# Nanobody variants against a sensory transduction regulator

The target is a sensory transduction regulator from Acidaminococcus.

Target sequence: MEYNKGNSKKGRDPMNKRAERFKKFIADQKVEGFTIEEPKSEPNNLVLFRSNFRMDGNLLPFGIFVDDTPFAMIRVVVVAEALRDDNEKEVTGLINQLNLKYKPYKFYIDGAKNLMAESCVIFRDGEDAVGDMLLFVLNLAQQDLGKEYKAIMQTVWGKGSEDKKQN

Starting nanobody, numbered sequentially along the chain: QLQLVESGGGLVQPGGSLRLSCEASGFVSDLDDDYWYRQAPGKQRELVAFISINRETEYADSVKGRFTISRDNAKNTVYLQMNSLRPEDTAIYYCVTSILTVRSYRAYWGKGTPVTVSS

Here is the predicted structure of the unmutated complex.
């Protein structure tokens, strides 16, 4: 990890333009619950907006990753540590079915075995509707995950997920 | 790495109170988003309370008004104040802290502290 202290008169460079627009958009819309981070070790002036979806008494962490590239990423942790040896076929089958069903997202298992849902939002130069586009996809993700959540949890934690290993 | 240790559980009569503590230790990071979960025998694990890094809180409907989550960053400790306890609150209570970075998500779980509410 590299810590970069520029020698600018104000210290750090300004937040990237799309992130500034999204920050203003959520403030104007009075959207609460976002934590905003600017990890200096990441390229392209990345800004991370973090929050949670509320689903059936559970919280699903998500991040919106906005940088200087045309691509913004929305990543949702649908089920932490979802993949185990005893559910691999079921979880892999579920992921394939979800990817067949939905256009805007890819579902996958990450390196820490979390079940992730991810969308990429692509911006043209000069895009004025950054906030609207990001919130639109985010709201869709919340809706679609809400429809699938019980089935997802049943697949990950059903039948064979009780603690047979005596904790 | 990051370790979480719960304490404060035990046997209590209905209507009683308990205060759970979850102390974090390790070299990696301070507490981030913190949770209390509980699991009763034969039931699915459920979220009880949440406190964000921004100190926003959320509670399960079954505990609203009775339980309060709080965090002391100086002590790296999360608390769950449980008042007006009912037999249905009987469970093993786990504290969790989660860390979301650009490249990964990790949830760290304590080993759990049992709470029994019985007359």
């Amino acid at each position: 990890m590299e810590y970069n202290k520029g020698n600018s008169k104000k210290g750090r460079d300004p937040m990237n333009k799309r992130a500034e627009r999204f920050k203003k958009f959520i403030a104007d819309q009075k959207v609460e619950g976002f934590t905003i981070e600017e990890p200096k070790s990441e390229p392209n002036n990345l800004v991370l907006f973090r929050s949670n979806f509320r689903m059936d008494g559970n919280l699903l962490p998500f991040g919106i990753f906005v940088d200087d590239t045309p691509f913004a990423m929305i990543r949702v942790v649908v089920v932490a540590e979802a993949l185990r040896d005893d559910n691999e076929k079921e979880v892999t089958g579920l992921i394939n079915q979800l990817n067949l069903k939905y256009k805007p997202y890819k579902f996958y298992i990450d390196g820490a075995k979390n079940l992730m849902a991810e969308s990429c939002v692509i911006f043209r130069d000069g895009e004025d509707a950054v906030g609207d586009m990001l919130l639109f996809v985010l709201n869709l993700a919340q809706q679609d995950l809400g429809k699938e959540y019980k089935a997802i949890m049943q697949t990950v934690w059903g039948k064979g997920s009780e603690d047979k290993k005596q904790n | 790495q990051l370790q979480l240790v719960e304490s404060g559980g035990g046997l209590v009569q209905p209507g009683g109170s308990l205060r759970l503590s979850c102390e974090a230790s390790g070299f990696v990071s301070d507490l981030d988003d913190d949770y209390w979960y509980r699991q009763a025998p034969g039931k699915q694990r459920e979220l009880v309370a949440f406190i964000s890094i921004n100190r926003e809180t959320e509670y399960a409907d079954s505990v609203k008004g009775r339980f309060t989550i709080s965090r002391d960053n100086a002590k790296n400790t999360v608390y769950l104040q449980m008042n007006s306890l009912r037999p249905e609150d009987t469970a093993i209570y786990y504290c969790v802290t989660s860390i979301l970075t650009v490249r990964s998500y990790r949830a760290y779980w304590g080993k759990g502290t049992p709470v029994t509410v019985s007359s």

All structures and outcomes here come from computational predictions of the interface, not from measurements.

## F50M and Y105F

The first mutant pairs F50M in CDR2 with Y105F in CDR3 and is predicted to impair binding. One change removes an aromatic ring, the other a hydroxyl. Neither this mutant nor the starting design can be placed reliably on the target, so contacts offer no explanation. The start remains the current lead.

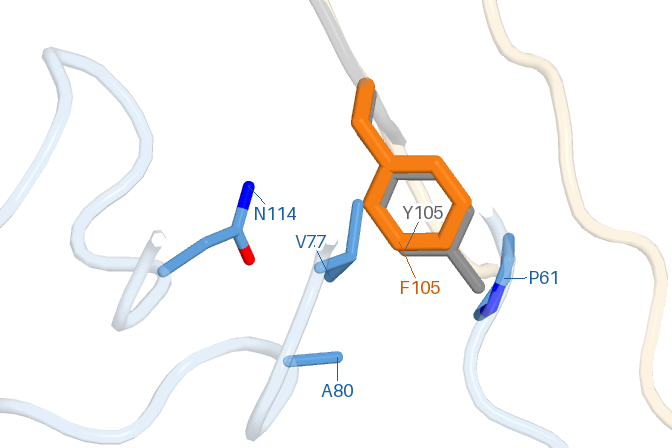
Y105F near target P61, V77, A80 and N114, with the old side chain in gray, the new one in orange and target residues in blue. Throughout, dashed lines are the polar contacts of just the one model drawn; a bond that most other predictions lack is treated as absent in the text.

## A107R

A107R, in CDR3, is predicted to improve binding and becomes the current lead. The nanobody now has a defined position, with the arginine resting against target A80. The longer side chain probably reaches surface that alanine cannot, though there is no reliable earlier complex to compare.

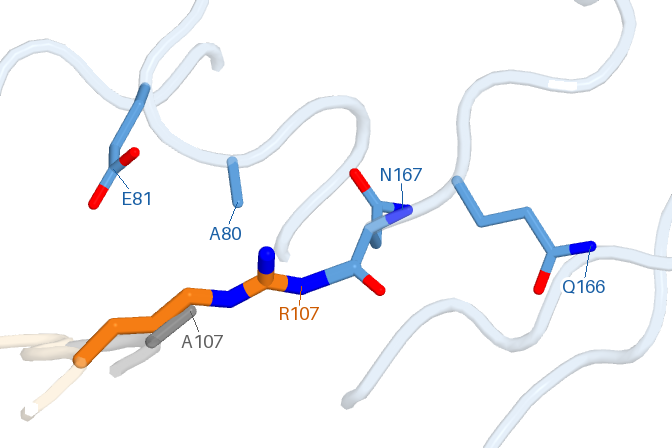
A107R beside target A80, E81, Q166 and N167.

## I53A and E56N

Together, I53A and E56N in CDR2 are predicted to improve binding greatly, and both are kept. A53 still lies against target T35, while N56 gives up a salt bridge to target R54 and only grazes target G33.

The wider interface shifts too. Binder D32 loses its salt bridge to target R50 but escapes the like charge of target E37. Binder L31 now meets that glutamate and hydrogen-bonds through its backbone to target R50, and binder L47 gains contact with target L59. Better overall seating may explain the gain, but neither change can be credited alone.

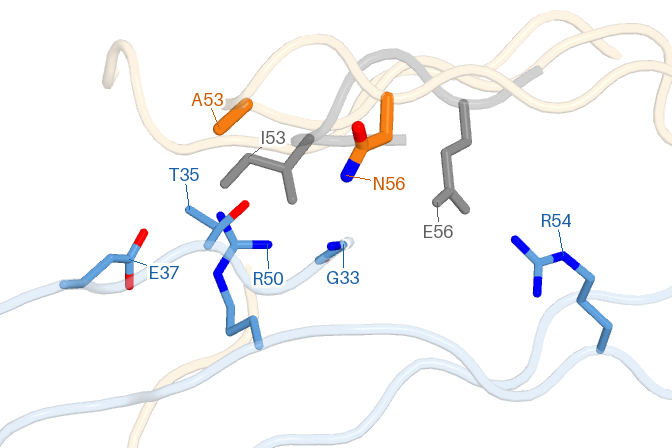
I53A and E56N with target G33, T35, E37, R50 and R54.

## R107H

Histidine at CDR3 position 107 is predicted to impair binding severely. It keeps the contact with target A80 but loses the salt bridge that arginine makes to target E81 in the current lead. A shorter, mostly neutral side chain is presumably a poor partner for that carboxylate. A new contact between binder F50 and target N52 does not compensate, and R107 stays.

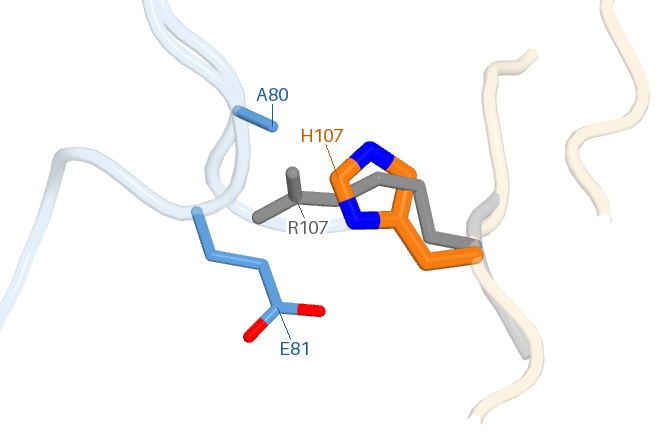
R107H next to target A80 and E81.

## R107P

R107P is predicted to impair binding and is set aside. Proline touches target E81 without pairing with its charge, and the contact with target A80 goes. The lost salt bridge is again a likely cause, although the contacts do not show why proline costs less than histidine.

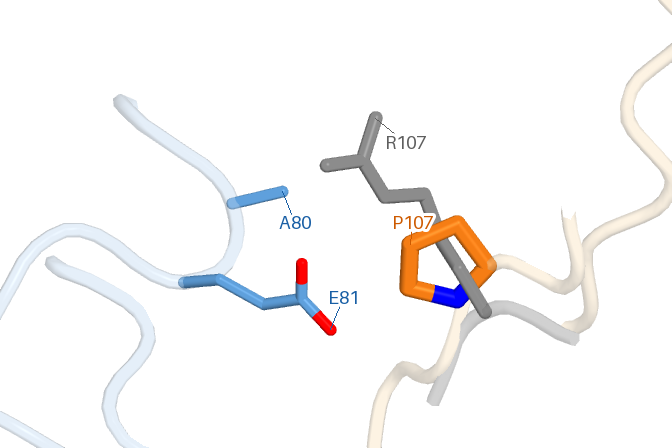
R107P next to target A80 and E81.

## E58I and L100F

Combining E58I in CDR2 with L100F in CDR3 is predicted to improve binding, making this mutant the current lead. I58 stays against target R54 and L59, though without the salt bridge to the arginine. F100 retains leucine's contacts with target R50 and F62 and adds P61, G63 and V77. The broad ring appears to suit this largely nonpolar strand surface, but its contribution cannot be separated from that of I58.

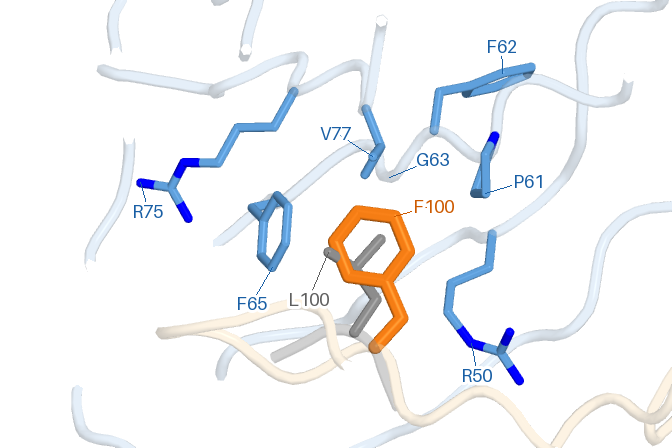
L100F among target R50, P61, F62, G63, F65, R75 and V77.

## R103T

With R103T in CDR3, predicted binding is essentially unchanged. The salt bridge to target E42 disappears and threonine finds no lasting partner, while binder F100 gains contact with target F65. Either the charge pair is worth little or the added packing offsets it. The current lead keeps R103.

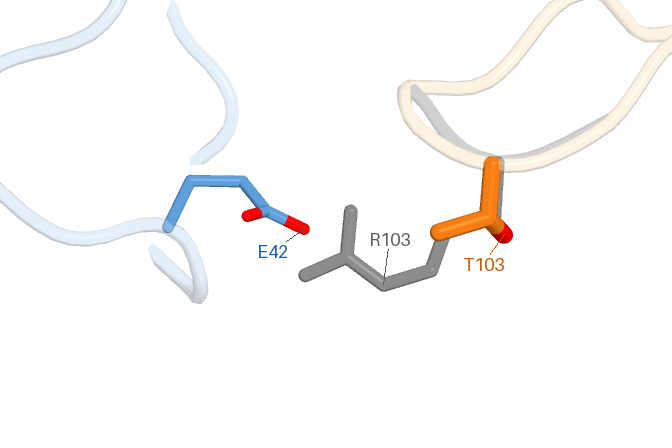
R103T with target E42.

## L31N

L31N, in CDR1, is predicted to leave binding about the same and is not adopted. Like leucine, asparagine lies against target E37 and makes a backbone hydrogen bond to target R50, a bond that needs no particular side chain.

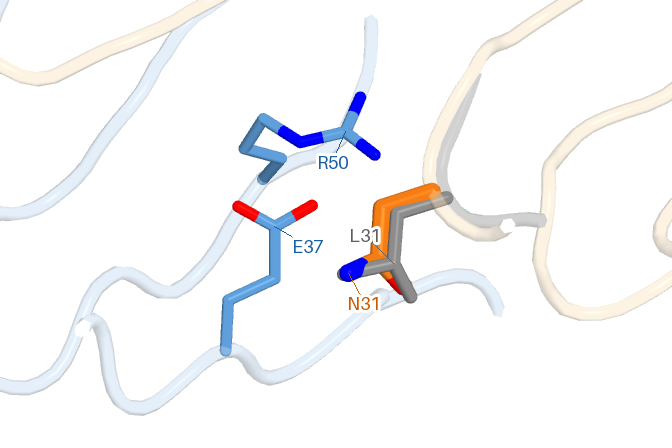
L31N beside target E37 and R50.

## L31K

Lysine at the same position makes no appreciable difference to predicted binding. Both contacts persist, and the new positive charge forms no salt bridge with target E37, which may be why it adds nothing. L31 stays.

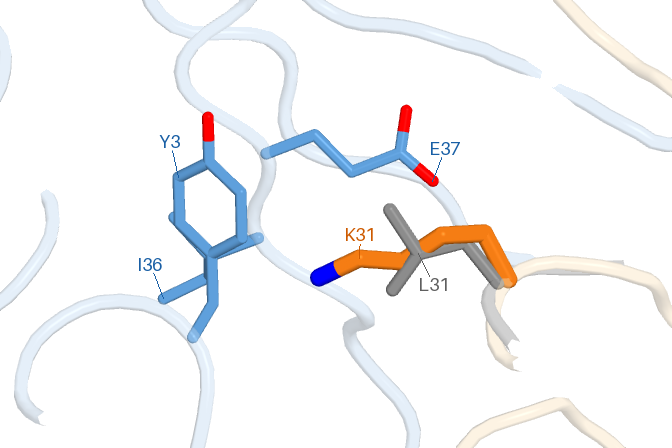
L31K with target Y3, I36 and E37.

## Y59F

The CDR2 change Y59F is predicted to be neutral for binding. Neither ring has a stable contact with the target, so the hydroxyl seems to have no role at the interface. The current lead is unchanged.

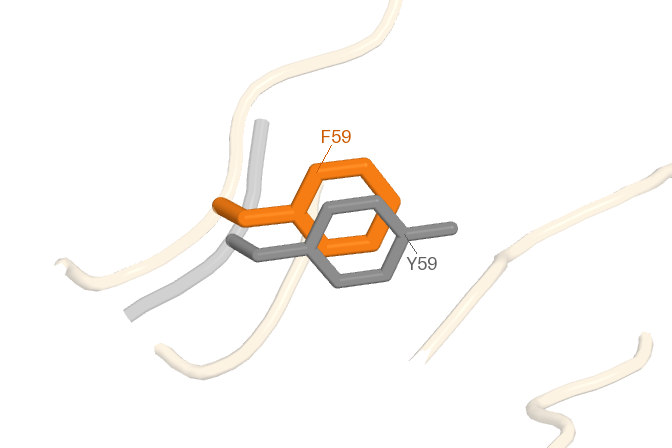
Y59F, with no target residue near enough to be drawn.

## T101S

Predicted binding holds steady with T101S in CDR3, which is not carried forward. Both side chains only brush target F65. Binder F100 gains contact with that same residue while binder Q44 loses its hydrogen bond to target Q166, possibly an even trade.

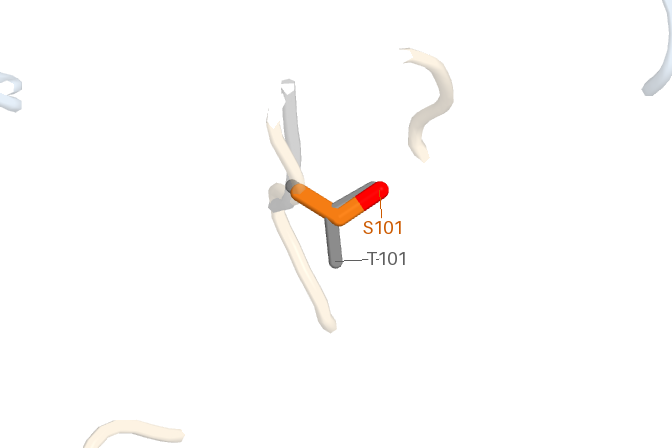
T101S, with no target residue close enough to show.

## S52N

S52N in CDR2 is predicted to improve binding and joins the current lead. Serine makes only glancing contact with target T35, whereas asparagine hydrogen-bonds to the backbone of target G33. The longer amide plausibly supplies the reach needed to hold this loop. Elsewhere, binder R45 gains a backbone hydrogen bond to target N167, and binder F100 meets target F65.

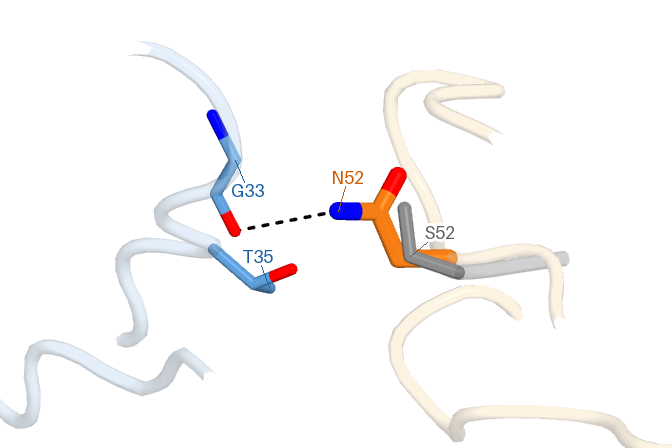
S52N beside target G33 and T35.

## N56H and R107Y

The mutant carrying N56H in CDR2 and R107Y in CDR3 is predicted to impair binding, so neither is kept. H56 adds target E32 to the existing contact with G33. Y107 merely skims target L59 and P61, giving up arginine's contact with target A80, its salt bridge to E81 and its hydrogen bond to the N167 backbone. Binder Q44, R45 and R106 also lose contacts with target Q166, N167 and A112, respectively. Losing the arginine fits the earlier results at 107, but H56 may contribute.

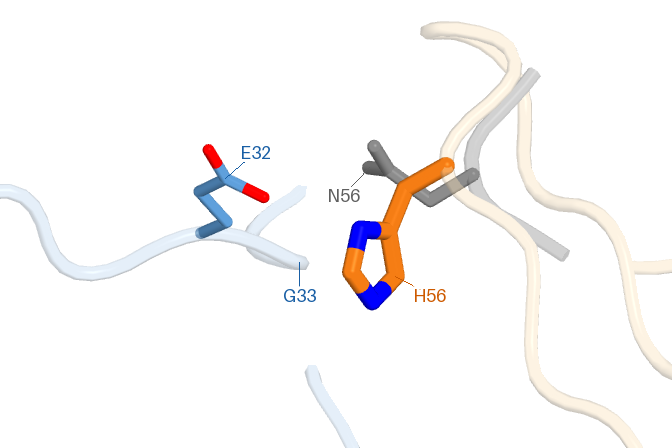
N56H with target E32 and G33.

## N56Q and T101V

N56Q in CDR2 and T101V in CDR3 are together predicted to impair binding sharply, and both are dropped. Locally little differs: Q56 still rests on target G33, and V101 hardly reaches target F65. However, binder N52 swaps its hydrogen bond to target G33 for contact with target T35, binder R45 loses its bond to target N167, and binder F100 leaves target F65. These are the interactions that arrived with S52N. Their loss may explain part of the drop, though either change could be responsible.

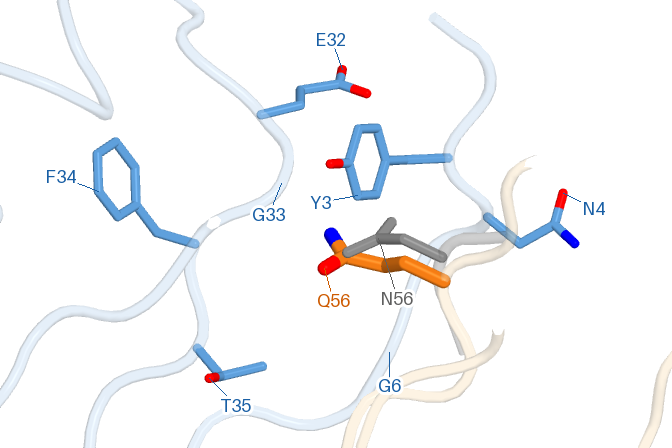
N56Q with nearby target residues, including E32, G33, F34 and T35.

## N54V

N54V, in CDR2, is predicted neither to improve nor to impair binding. A hydrogen bond to the backbone of target F34 gives way to packing against target G33, apparently of similar value. The current lead retains N54.

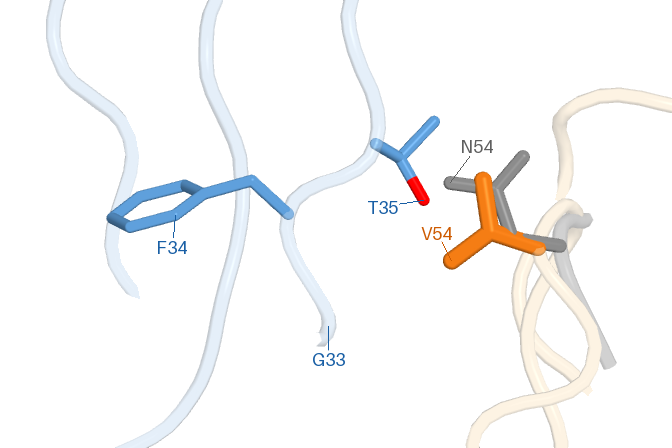
N54V alongside target G33, F34 and T35.

## V102T

Little changes in predicted binding with V102T in CDR3, and valine stays. The similarly shaped threonine preserves contacts with target E42 and F65 and the backbone hydrogen bond to target R75. It loses target L46 but hydrogen-bonds to target E42, perhaps balancing the loss. New hydrogen bonds from binder R45 to the backbone of target K164 and K165 bring no net benefit.

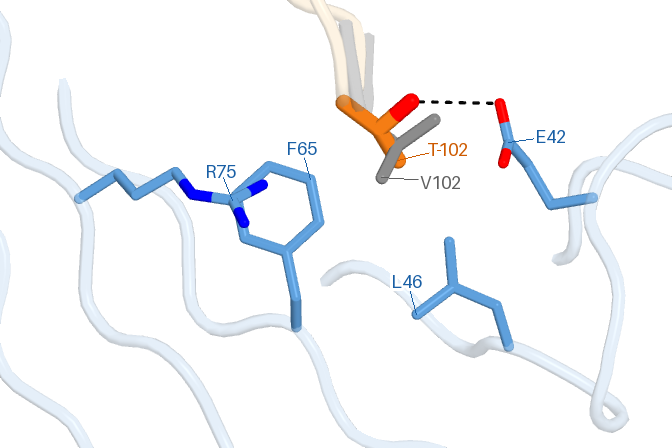
V102T among target E42, L46, F65 and R75.

## L31I and Y105H

Pairing L31I in CDR1 with Y105H in CDR3 is predicted to impair binding greatly, so the current lead stands. I31 keeps leucine's contacts. H105 retains target P61, V77 and the backbone hydrogen bond to target N114, but both it and binder R107 lose target A80. Binder R45 and N56 also part from target N167 and G33, respectively. Given the tolerance seen at 31, the smaller, more polar ring at 105 is the likelier cause, though it is not tested alone.

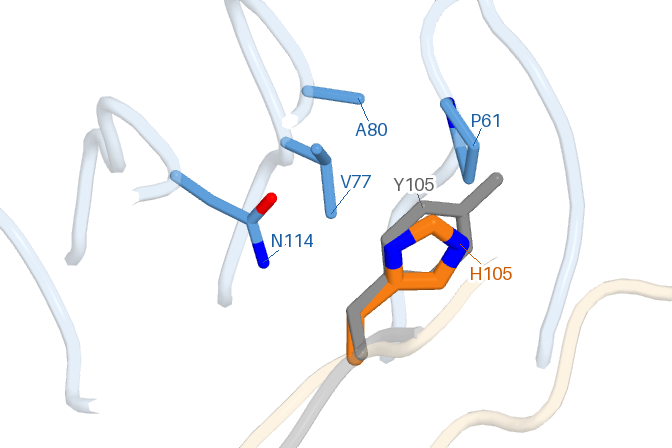
Y105H with target P61, V77, A80 and N114.

## D34K and I99E

D34K in CDR1 with I99E in CDR3 leaves predicted binding much as it is, and neither is adopted. Neither position holds a persistent target contact before or after, which probably explains why the altered charges are tolerated. Binder L31 gains target T35, while binder N56 and V102 lose target G33 and L46, respectively.

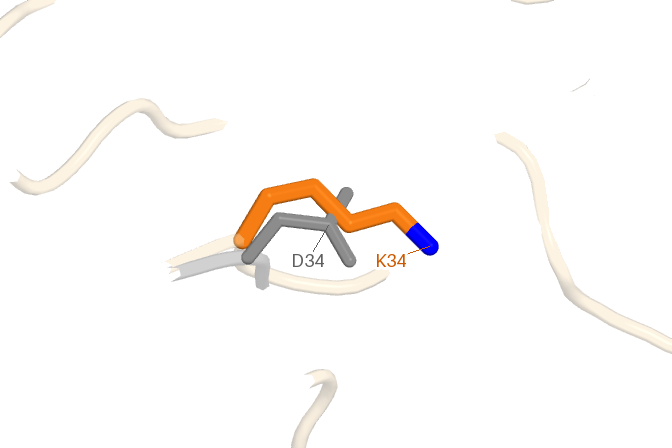
D34K, with no target residue within drawing range.

## The final design and what the target wants

The best design overall is the S52N mutant, which also carries I53A, E56N, E58I, L100F and A107R. It is predicted to bind far better than the start, with a confidently modelled interface.

Final sequence: QLQLVESGGGLVQPGGSLRLSCEASGFVSDLDDDYWYRQAPGKQRELVAFINANRNTIYADSVKGRFTISRDNAKNTVYLQMNSLRPEDTAIYYCVTSIFTVRSYRRYWGKGTPVTVSS

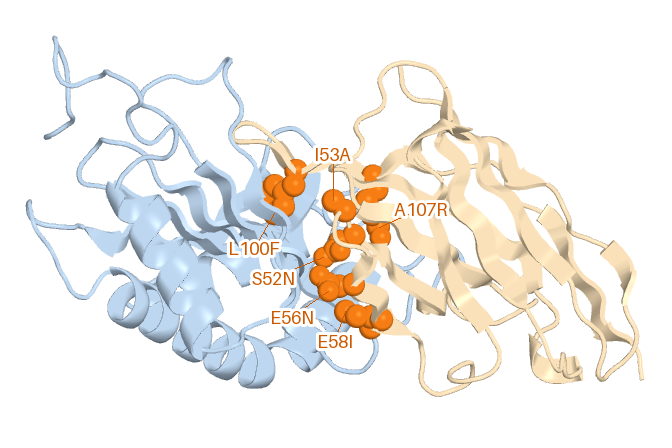
The whole final complex, with the target in pale blue, the binder in pale orange and side chains that differ from the start as orange spheres.

The predictions favor a CDR3 that covers the target's nonpolar strand surface with large aromatic rings: F100 over target P61, F62, G63, F65 and V77, and Y105 over target P61, V77 and A80. Both preferences are inferred from paired changes. The clearest single preference is arginine at binder position 107, which reaches target A80, E81 and N167.

In CDR2, they favor asparagine at 52 for its hydrogen bond to the target G33 backbone, along with the combination of a small A53 and a neutral N56. Hydrophobic binder residues L47, F50 and I58 cover target L59, binder D33 pairs with target R50, and framework Q44 and R45 meet the target's C-terminal tail, though none of these is tested alone.

Binder positions 31, 54, 59, 101, 102 and 103 tolerate the single changes tried, and a salt bridge is not automatically valuable, since those from 56, 58 and 103 are lost without a net predicted penalty. The predictions argue against replacing R107, and against the pairs F50M with Y105F, N56Q with T101V, and L31I with Y105H.